Scientist: An arginine on one helix of the target, a probable Fe(2+)-trafficking protein from Betaproteobacteria, meets both chains of an antibody Fv.

The target sequence is: MGKMINCIKLGVESEGLDFPPVPGELGQKILDNVSKEAWQAWLKQQTMIINENRLNLSEEAARKYLRQQMEYYFFAGK

The starting Fv is: VH: QVQLVQSGGGVVQPGRSLKLSCLASGYDFNGYLMNWVKQRPGRGLEWIGRIEPIKDNIHYNQDFKDRFTISRDKSKNTLYLQMNSLRPEDTAVYYCARQNLDIITDWGQGTLVTVSS VL: DIQMTQSPSTLSASVGDRVTITCKASENIDDYLSWYQQKPGKAPKLLIYGTKYLMTGVPSRFSGSGSGTDFTLTISSLQPDDFATYYCGQTKDAPATFGQGTKVEVK

Predicted starting complex, target first:
């Protein structure tokens, strides 16, 4: 069960994730600031990005791009 | 929490086939890369291949491409390794492993396959 | 393919020793280097990712360093739980590849 957090994406208090969805500093930022609902919305956006850009995730460049898109999606609004 | 529960191993004769299973839970199965890794007794780790999320594109280690096939069933949260024309050198523990972008973070418990007459 | 070479293959040590294991990549892998611990009969366990970042729950006596092609795992004061085999692995380019392992055993 996730604790209640102030979701940076939704702008309201909402249930957060149960554990960091990625390791490291980015994972902790997401755990602290991104709700379950917002994370599910990102997964849908990730699907669109992979399909629209025809990303091959075996390639380092594609994985780097996707990580950058994730960071932008949640945190670009400074 | 992430869990990868493996099954399907056993003792088989050379030339036969086996299909290994890896049941995933605790995460969005379609959001991550999934790997198979081989470890022969007393030996190191050898990457077999990986299936990508969404489009199910597969990248194989060339050494395994002709005889091994990776697949998954999204409705059952299960990753598979189909192993054909088995040889004694295929005797090993086989691991499934979840990859988050560039990091292999979680491993199944391993499945022993023994190929002998 | 990127070859990963570990040194030493076997290391005899006592509790309290400082242990250093090296891993060399045949070409630049930036910081896409992970360290795994494996005990007999168990799956590998991720200790360190991105060269230097500890996974949650990994004791601070473990550290990683390096970049490019030369990487080091250090255990500052070896504990009984640390006798195991350690592998480095790279995920920059497919095929993912691992070092041959370093067995840390009781002296």
């Amino acid at each position: 069960m996730g604790k209640m957090i102030n979701c940076i994406k939704l702008g309201v208090e909402s249930e957060g994730l149960d554990f960091p969805p990625v390791p490291g500093e980015l994972g902790q930022k997401i755990l602290d600031n991104v709700s379950k609902e917002a994370w599910q919305a990102w997964l849908k956006q990730q699907t669109m990005i992979i399909n629209e850009n025809r990303l091959n995730l075996s390639e380092e460049a594609a994985r780097k791009y996707l990580r950058q898109q994730m960071e932008y999606y949640f945190f670009a609004g400074k | 929490q992430v869990q990868l529960v493996q099954s399907g191993g056993g003792v088989v004769q050379p030339g036969r086939s086996l299909k290994l299973s890896c049941l995933a839970s605790g995460y969005d199965f379609n959001g991550y890369l999934m790997n198979w890794v081989k470890q022969r007794p007393g030996r190191g780790l050898e990457w077999i291949g990986r299936i990508e999320p969404i489009k199910d594109n597969i990248h194989y280690n060339q050494d395994f491409k002709d005889r091994f096939t990776i697949s998954r069933d999204k409705s059952k949260n299960t990753l598979y390794l189909q192993m054909n024309s088995l040889r004694p050198e295929d005797t090993a523990v086989y691991y499934c492993a979840r990859q988050n972008l560039d990091i292999i973070t979680d491993w199944g418990q391993g499945t022993l396959v023994t190929v002998s007459s | 393919d990127i070859q990963m070479t570990q040194s030493p293959s076997t290391l005899s040590a006592s509790v309290g020793d400082r242990v250093t294991i090296t891993c060399k990549a045949s070409e630049n892998i930036d910081d896409y280097l992970s360290w795994y611990q494996q005990k007999p009969g168990k799956a590998p366990k991720l200790l360190i990712y991105g060269t230097k970042y500890l996974m949650t729950g990994v004791p601070s006596r473990f550290s990683g360093s390096g970049s490019g092609t030369d990487f080091t795992l250090t255990i500052s004061s070896l504990q009984p739980d640390d006798f195991a085999t350690y592998y480095c692995g790279q995920t920059k380019d497919a095929p993912a590849t691992f070092g041959q392992g370093t067995k840390v055993e009781v002296k």

Colleague: That is target Arg63, numbering each chain sequentially. It forms a salt bridge with heavy-chain Asp102 and hydrogen bonds with the light-chain backbone. All the structures and outcomes here are computed, and none is measured.

Scientist: The first step is heavy-chain G26Q and D28E. Gly26 grazes target Phe19, and Asp28 rests against target Leu43. What happens?

Colleague: Predicted affinity is about the same, so the start remains the running best. Neither new residue keeps a steady contact, which suggests the old contacts contribute little.

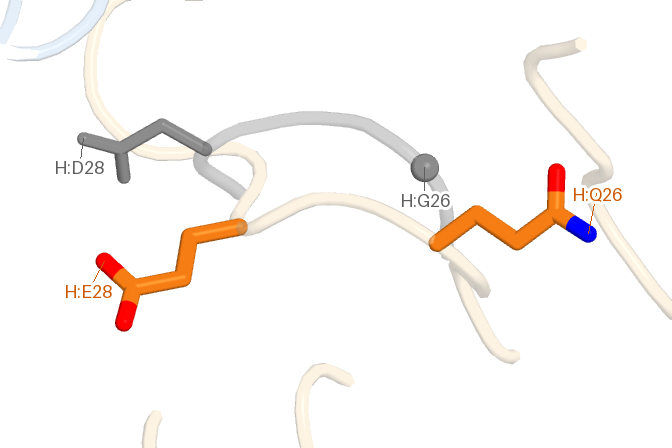
Heavy-chain G26Q and D28E, with old side chains gray and new ones orange; target residues, blue in other close-ups, are too distant to appear. Throughout, dashed lines are the polar contacts of just the one model drawn; only those that persist from model to model count as bonds in the text.

Scientist: What about heavy-chain L101D and I103L, in CDR-H3? Leu101 lies against target Arg67, and Ile103 against target Pro23.

Colleague: The calculation disfavors them. It yields no reliable binding arrangement, so contacts cannot explain why. Aspartate near arginine looks attractive, but losing a nonpolar side chain may cost more.

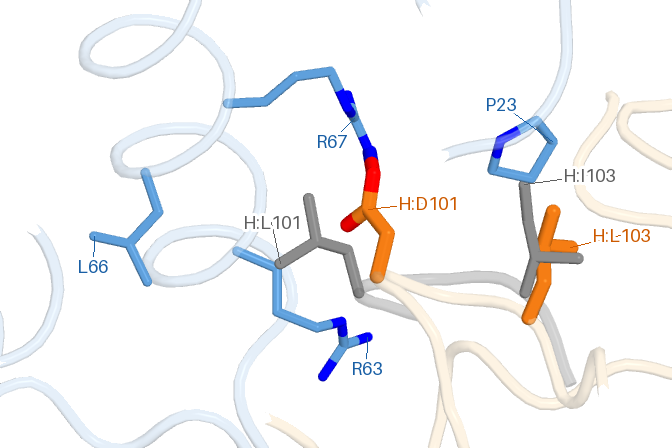
Heavy-chain L101D and I103L with target Pro23, Arg63, Leu66 and Arg67.

Scientist: Next come heavy-chain I54V and N100A. Ile54 touches target Thr47; Asn100 touches target Val22 and Pro23 and hydrogen-bonds to the Pro21 backbone.

Colleague: This design is predicted to bind more tightly and becomes the running best. Val54 meets target Thr47 and Ile50, and Ala100 meets target Phe19 and Pro21. Heavy-chain Tyr32 also settles against target Phe19 and Leu43, and the heavy-chain Gly31 backbone bonds to target Gln46. Some other contacts go, but the smaller side chains may allow a closer nonpolar fit.

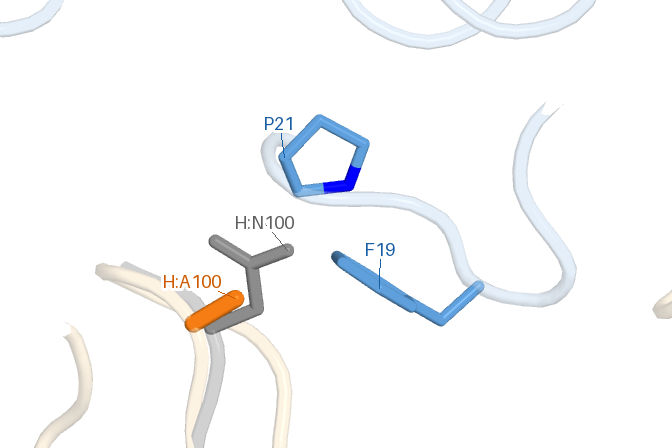
Heavy-chain N100A with target Phe19 and Pro21.

Scientist: And heavy-chain N57E with light-chain A94V? Neither old residue has a steady target contact.

Colleague: They are expected to help, and both carry forward. Glu57 only brushes target Asn56, while Val94, in CDR-L3, rests on target Ser58. Light-chain Tyr32 regains a hydrogen bond to target Glu60. Valine's added bulk may fill a gap, though either substitution could be responsible.

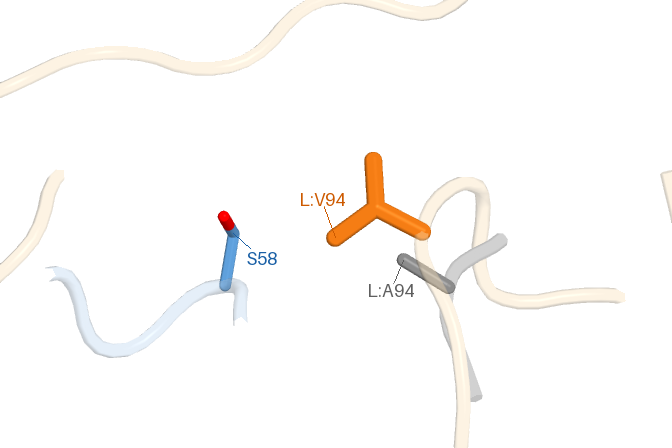
Light-chain A94V with target Ser58.

Scientist: Now take heavy-chain L33F and light-chain K52S. Leu33, in CDR-H1, by now only skims target Leu57, and Lys52 has no lasting contact.

Colleague: Predicted affinity is far higher, making this the running best. Phe33 lies against target Leu57 and Arg63, while Ser52 stays clear of the target. An aromatic ring suits both leucine and arginine, so it is the likelier cause, although this step does not isolate it.

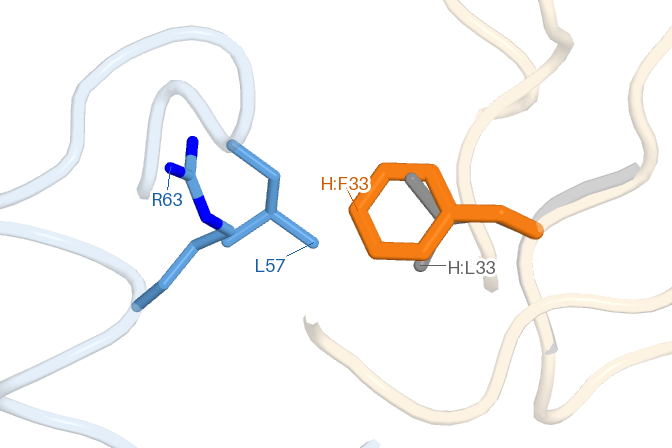
Heavy-chain L33F with target Leu57 and Arg63.

Scientist: How do heavy-chain G31P and light-chain Y49D fare? Gly31 has its backbone bond to target Gln46. Tyr49, a framework residue, covers target Pro20 and Pro23 and hydrogen-bonds to Gln28.

Colleague: They are strongly disfavored by the calculation and are dropped. Pro31 touches target Leu43 but lacks the Gln46 bond, and Asp49 retains only Pro23. A short, charged side chain is probably a poor replacement for a ring lying against prolines.

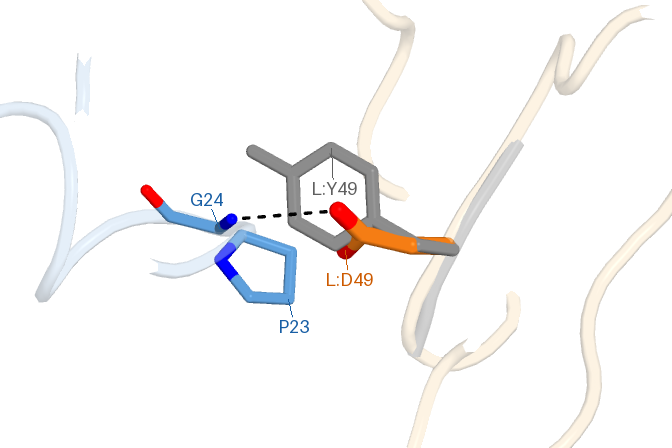
Light-chain Y49D with target Pro23 and Gly24.

Scientist: What of light-chain D30S and Y49L? Asp30 sits near the like-charged target Glu60, and Tyr49 has the same proline and Gln28 contacts.

Colleague: The pair is predicted to diminish binding greatly, with no dependable placement on the target. Any relief of charge repulsion may be outweighed by losing tyrosine's ring and hydroxyl.

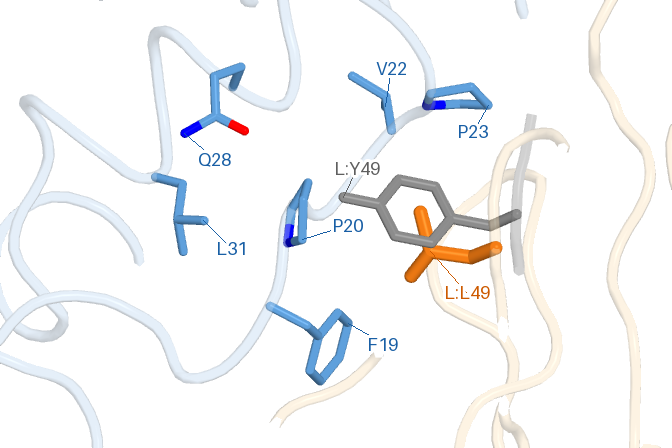
Light-chain Y49L with target residues including Pro20, Pro23 and Gln28.

Scientist: Consider light-chain T51A and M55E, in CDR-L2. Thr51 makes no steady contact, and Met55 leans on target Pro20.

Colleague: Predicted affinity is much lower. Ala51 stays off the target, and Glu55 merely grazes target Pro23. Heavy-chain Tyr32 trades its contacts with target Phe19, Trp39 and Leu43 for a bond to the Pro21 backbone. A charge beside this nonpolar loop may shift the whole fit.

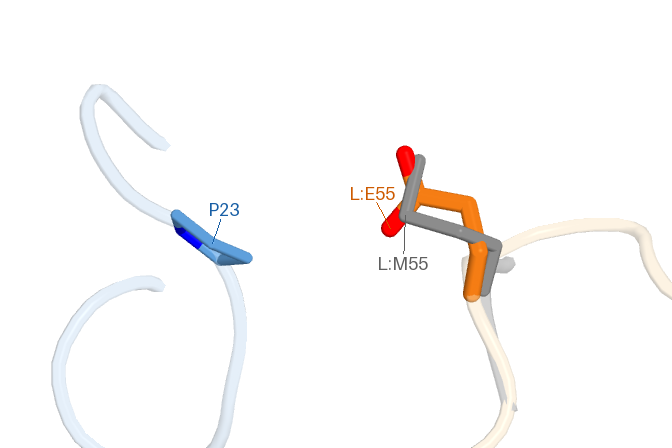
Light-chain M55E with target Pro23.

Scientist: And heavy-chain Y32R with I103L? Tyr32 touches target Phe19 and Leu43 and hydrogen-bonds to Trp39. Ile103 now spans target Pro20, Val22 and Pro23.

Colleague: They are expected to hurt badly, and the modelled complex is too uncertain to read. Arginine would bring charge to a largely nonpolar patch. Both steps containing I103L lack a reliable arrangement, so side-chain branching may matter too.

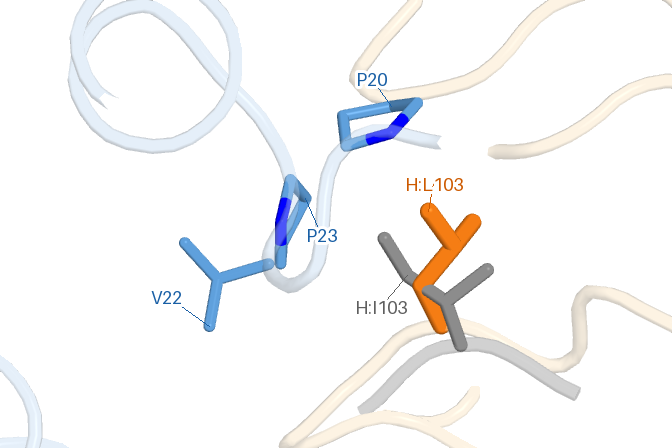
Heavy-chain I103L with target Pro20, Val22 and Pro23.

Scientist: Suppose the substitutions are heavy-chain Y32M and F33W. Tyr32 has those same partners, and Phe33 touches target Leu57 and Arg63.

Colleague: That design is predicted to bind far more weakly. Met32 keeps only target Phe19, and Trp33 only target Leu57. Methionine cannot replace the hydroxyl's hydrogen bond, and tryptophan may be too large to sit as phenylalanine does.

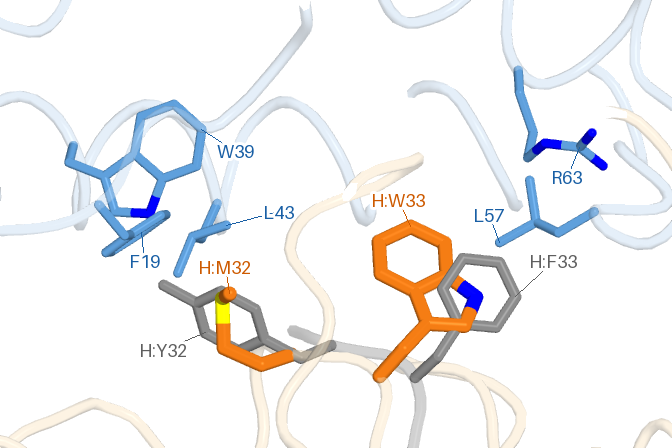
Heavy-chain Y32M and F33W with target Phe19, Trp39, Leu43, Leu57 and Arg63.

Scientist: Next are heavy-chain V54A and light-chain Y32M. Val54 touches target Thr47 and Ile50. This Tyr32 lies against target Glu60 and hydrogen-bonds to it and Arg67.

Colleague: The calculation disfavors them heavily. Ala54 keeps Thr47 but misses Ile50, and Met32 holds no steady contact. Lost nonpolar reach and lost hydrogen bonds probably both contribute.

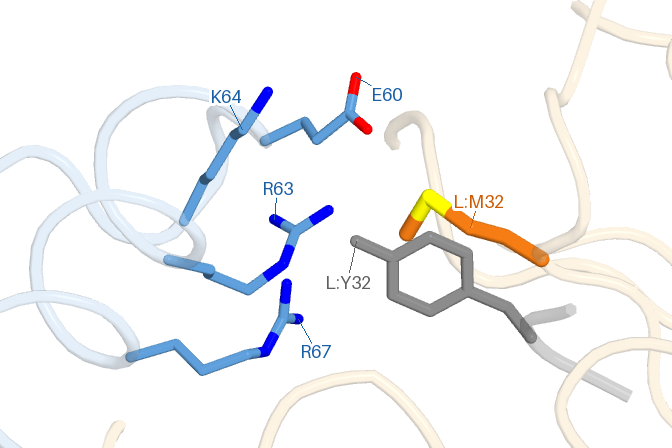
Light-chain Y32M with target Glu60, Arg63, Lys64 and Arg67.

Scientist: What about heavy-chain I103V and light-chain Y53G? Ile103 covers target Pro20, Val22 and Pro23, and Tyr53 covers target Gly24 and Gln28.

Colleague: Predicted affinity is lower. Val103 reaches only Pro23, Gly53 has no lasting contact, and heavy-chain Tyr32 again moves to the target Pro21 backbone. The smaller residues seem to leave this loop less well supported.

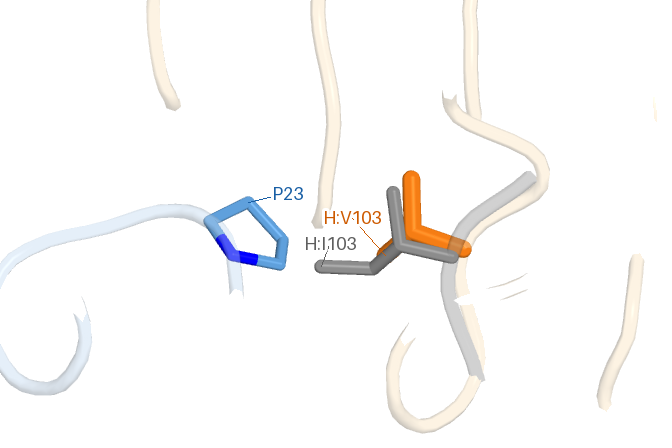
Heavy-chain I103V with target Pro23.

Scientist: And heavy-chain V54D with R98Q? Val54 sits on target Thr47 and Ile50, and Arg98 on target Phe19.

Colleague: These are predicted to diminish binding sharply, leaving no trustworthy structure. Aspartate plausibly pays to shed water beside Ile50, and glutamine may cover Phe19 less well.

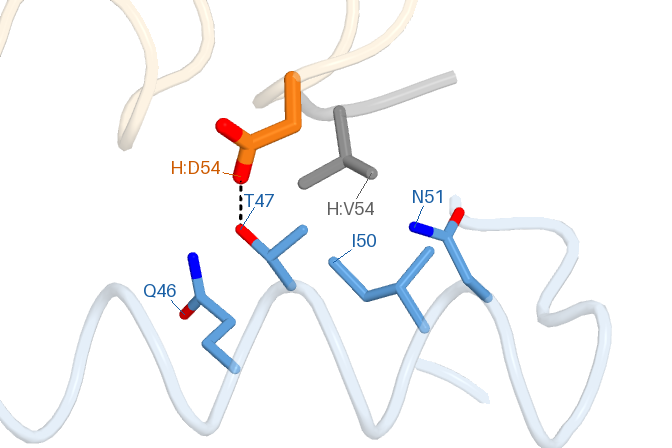
Heavy-chain V54D with target Gln46, Thr47, Ile50 and Asn51.

Scientist: Now take heavy-chain F33L and light-chain D30N. Phe33 touches target Leu57 and Arg63, and Asp30 is near target Glu60.

Colleague: Together they are expected to hurt. Asn30 gains a hydrogen bond to Glu60, but Leu33 touches Leu57 without Arg63. Leucine and tryptophan both miss that arginine, supporting the inference that phenylalanine's fit matters.

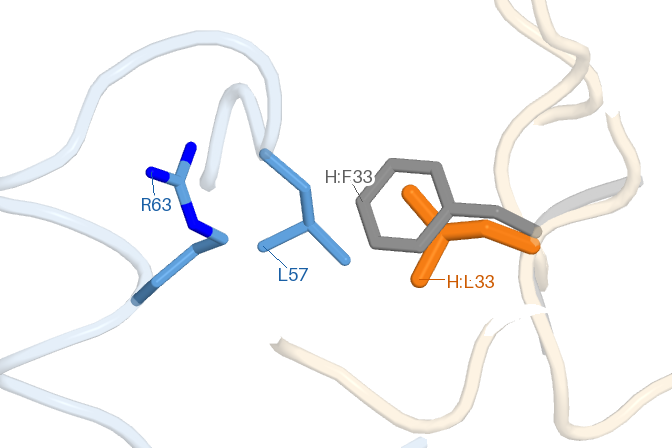
Heavy-chain F33L with target Leu57 and Arg63.

Scientist: How about heavy-chain G31Y and light-chain T91A? Both old residues hydrogen-bond through their backbones, Gly31 to target Gln46 and Thr91 to target Arg63.

Colleague: This variant is predicted to bind much more weakly, and its contacts cannot be assigned reliably. Tyrosine may crowd the target helix. Alanine could keep a backbone bond, but might alter the loop's shape.

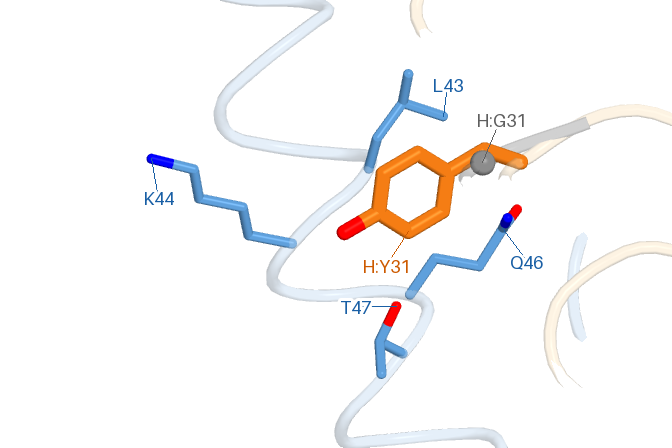
Heavy-chain G31Y with target Leu43, Lys44, Gln46 and Thr47.

Scientist: Which design comes out best overall?

Colleague: The one from the fifth step, with predicted affinity far above the start. It carries heavy-chain L33F, I54V, N57E and N100A, plus light-chain K52S and A94V.

Its sequence is: VH: QVQLVQSGGGVVQPGRSLKLSCLASGYDFNGYFMNWVKQRPGRGLEWIGRIEPVKDEIHYNQDFKDRFTISRDKSKNTLYLQMNSLRPEDTAVYYCARQALDIITDWGQGTLVTVSS VL: DIQMTQSPSTLSASVGDRVTITCKASENIDDYLSWYQQKPGKAPKLLIYGTSYLMTGVPSRFSGSGSGTDFTLTISSLQPDDFATYYCGQTKDVPATFGQGTKVEVK

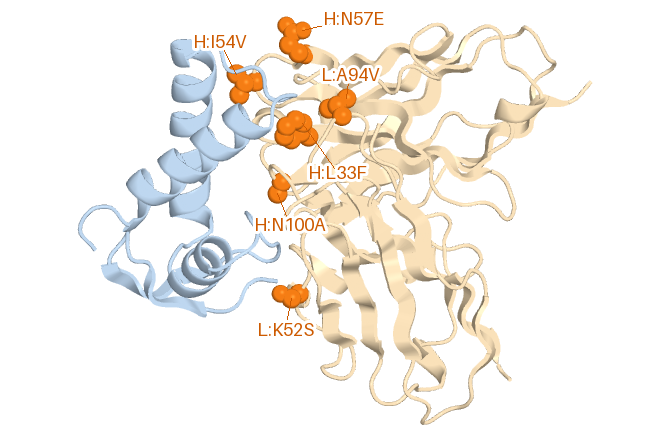
The final complex, with the target pale blue, the binder pale orange and side chains that differ from the start as orange spheres.

Scientist: So what does this target want from a binder?

Colleague: The substitutions come in pairs, so single-position preferences are inferences. Around target Leu57, Glu60, Arg63 and Arg67, the predictions favor phenylalanine at heavy-chain 33 and a hydrogen-bonding tyrosine at light-chain 32. Heavy-chain Asp102 pairs with both arginines, though it is never varied.

Along the target loop from Phe19 to Gly24, they favor nonpolar and aromatic cover: heavy-chain Tyr32, a small Ala100 and Ile103, with light-chain Tyr49, Tyr53 and Met55. Valine suits heavy-chain 54, against target Thr47 and Ile50, and light-chain 94, against target Ser58.

They disfavor new charges against the nonpolar patches, replacing the contacting tyrosines, and putting proline or a bulky ring in place of heavy-chain Gly31.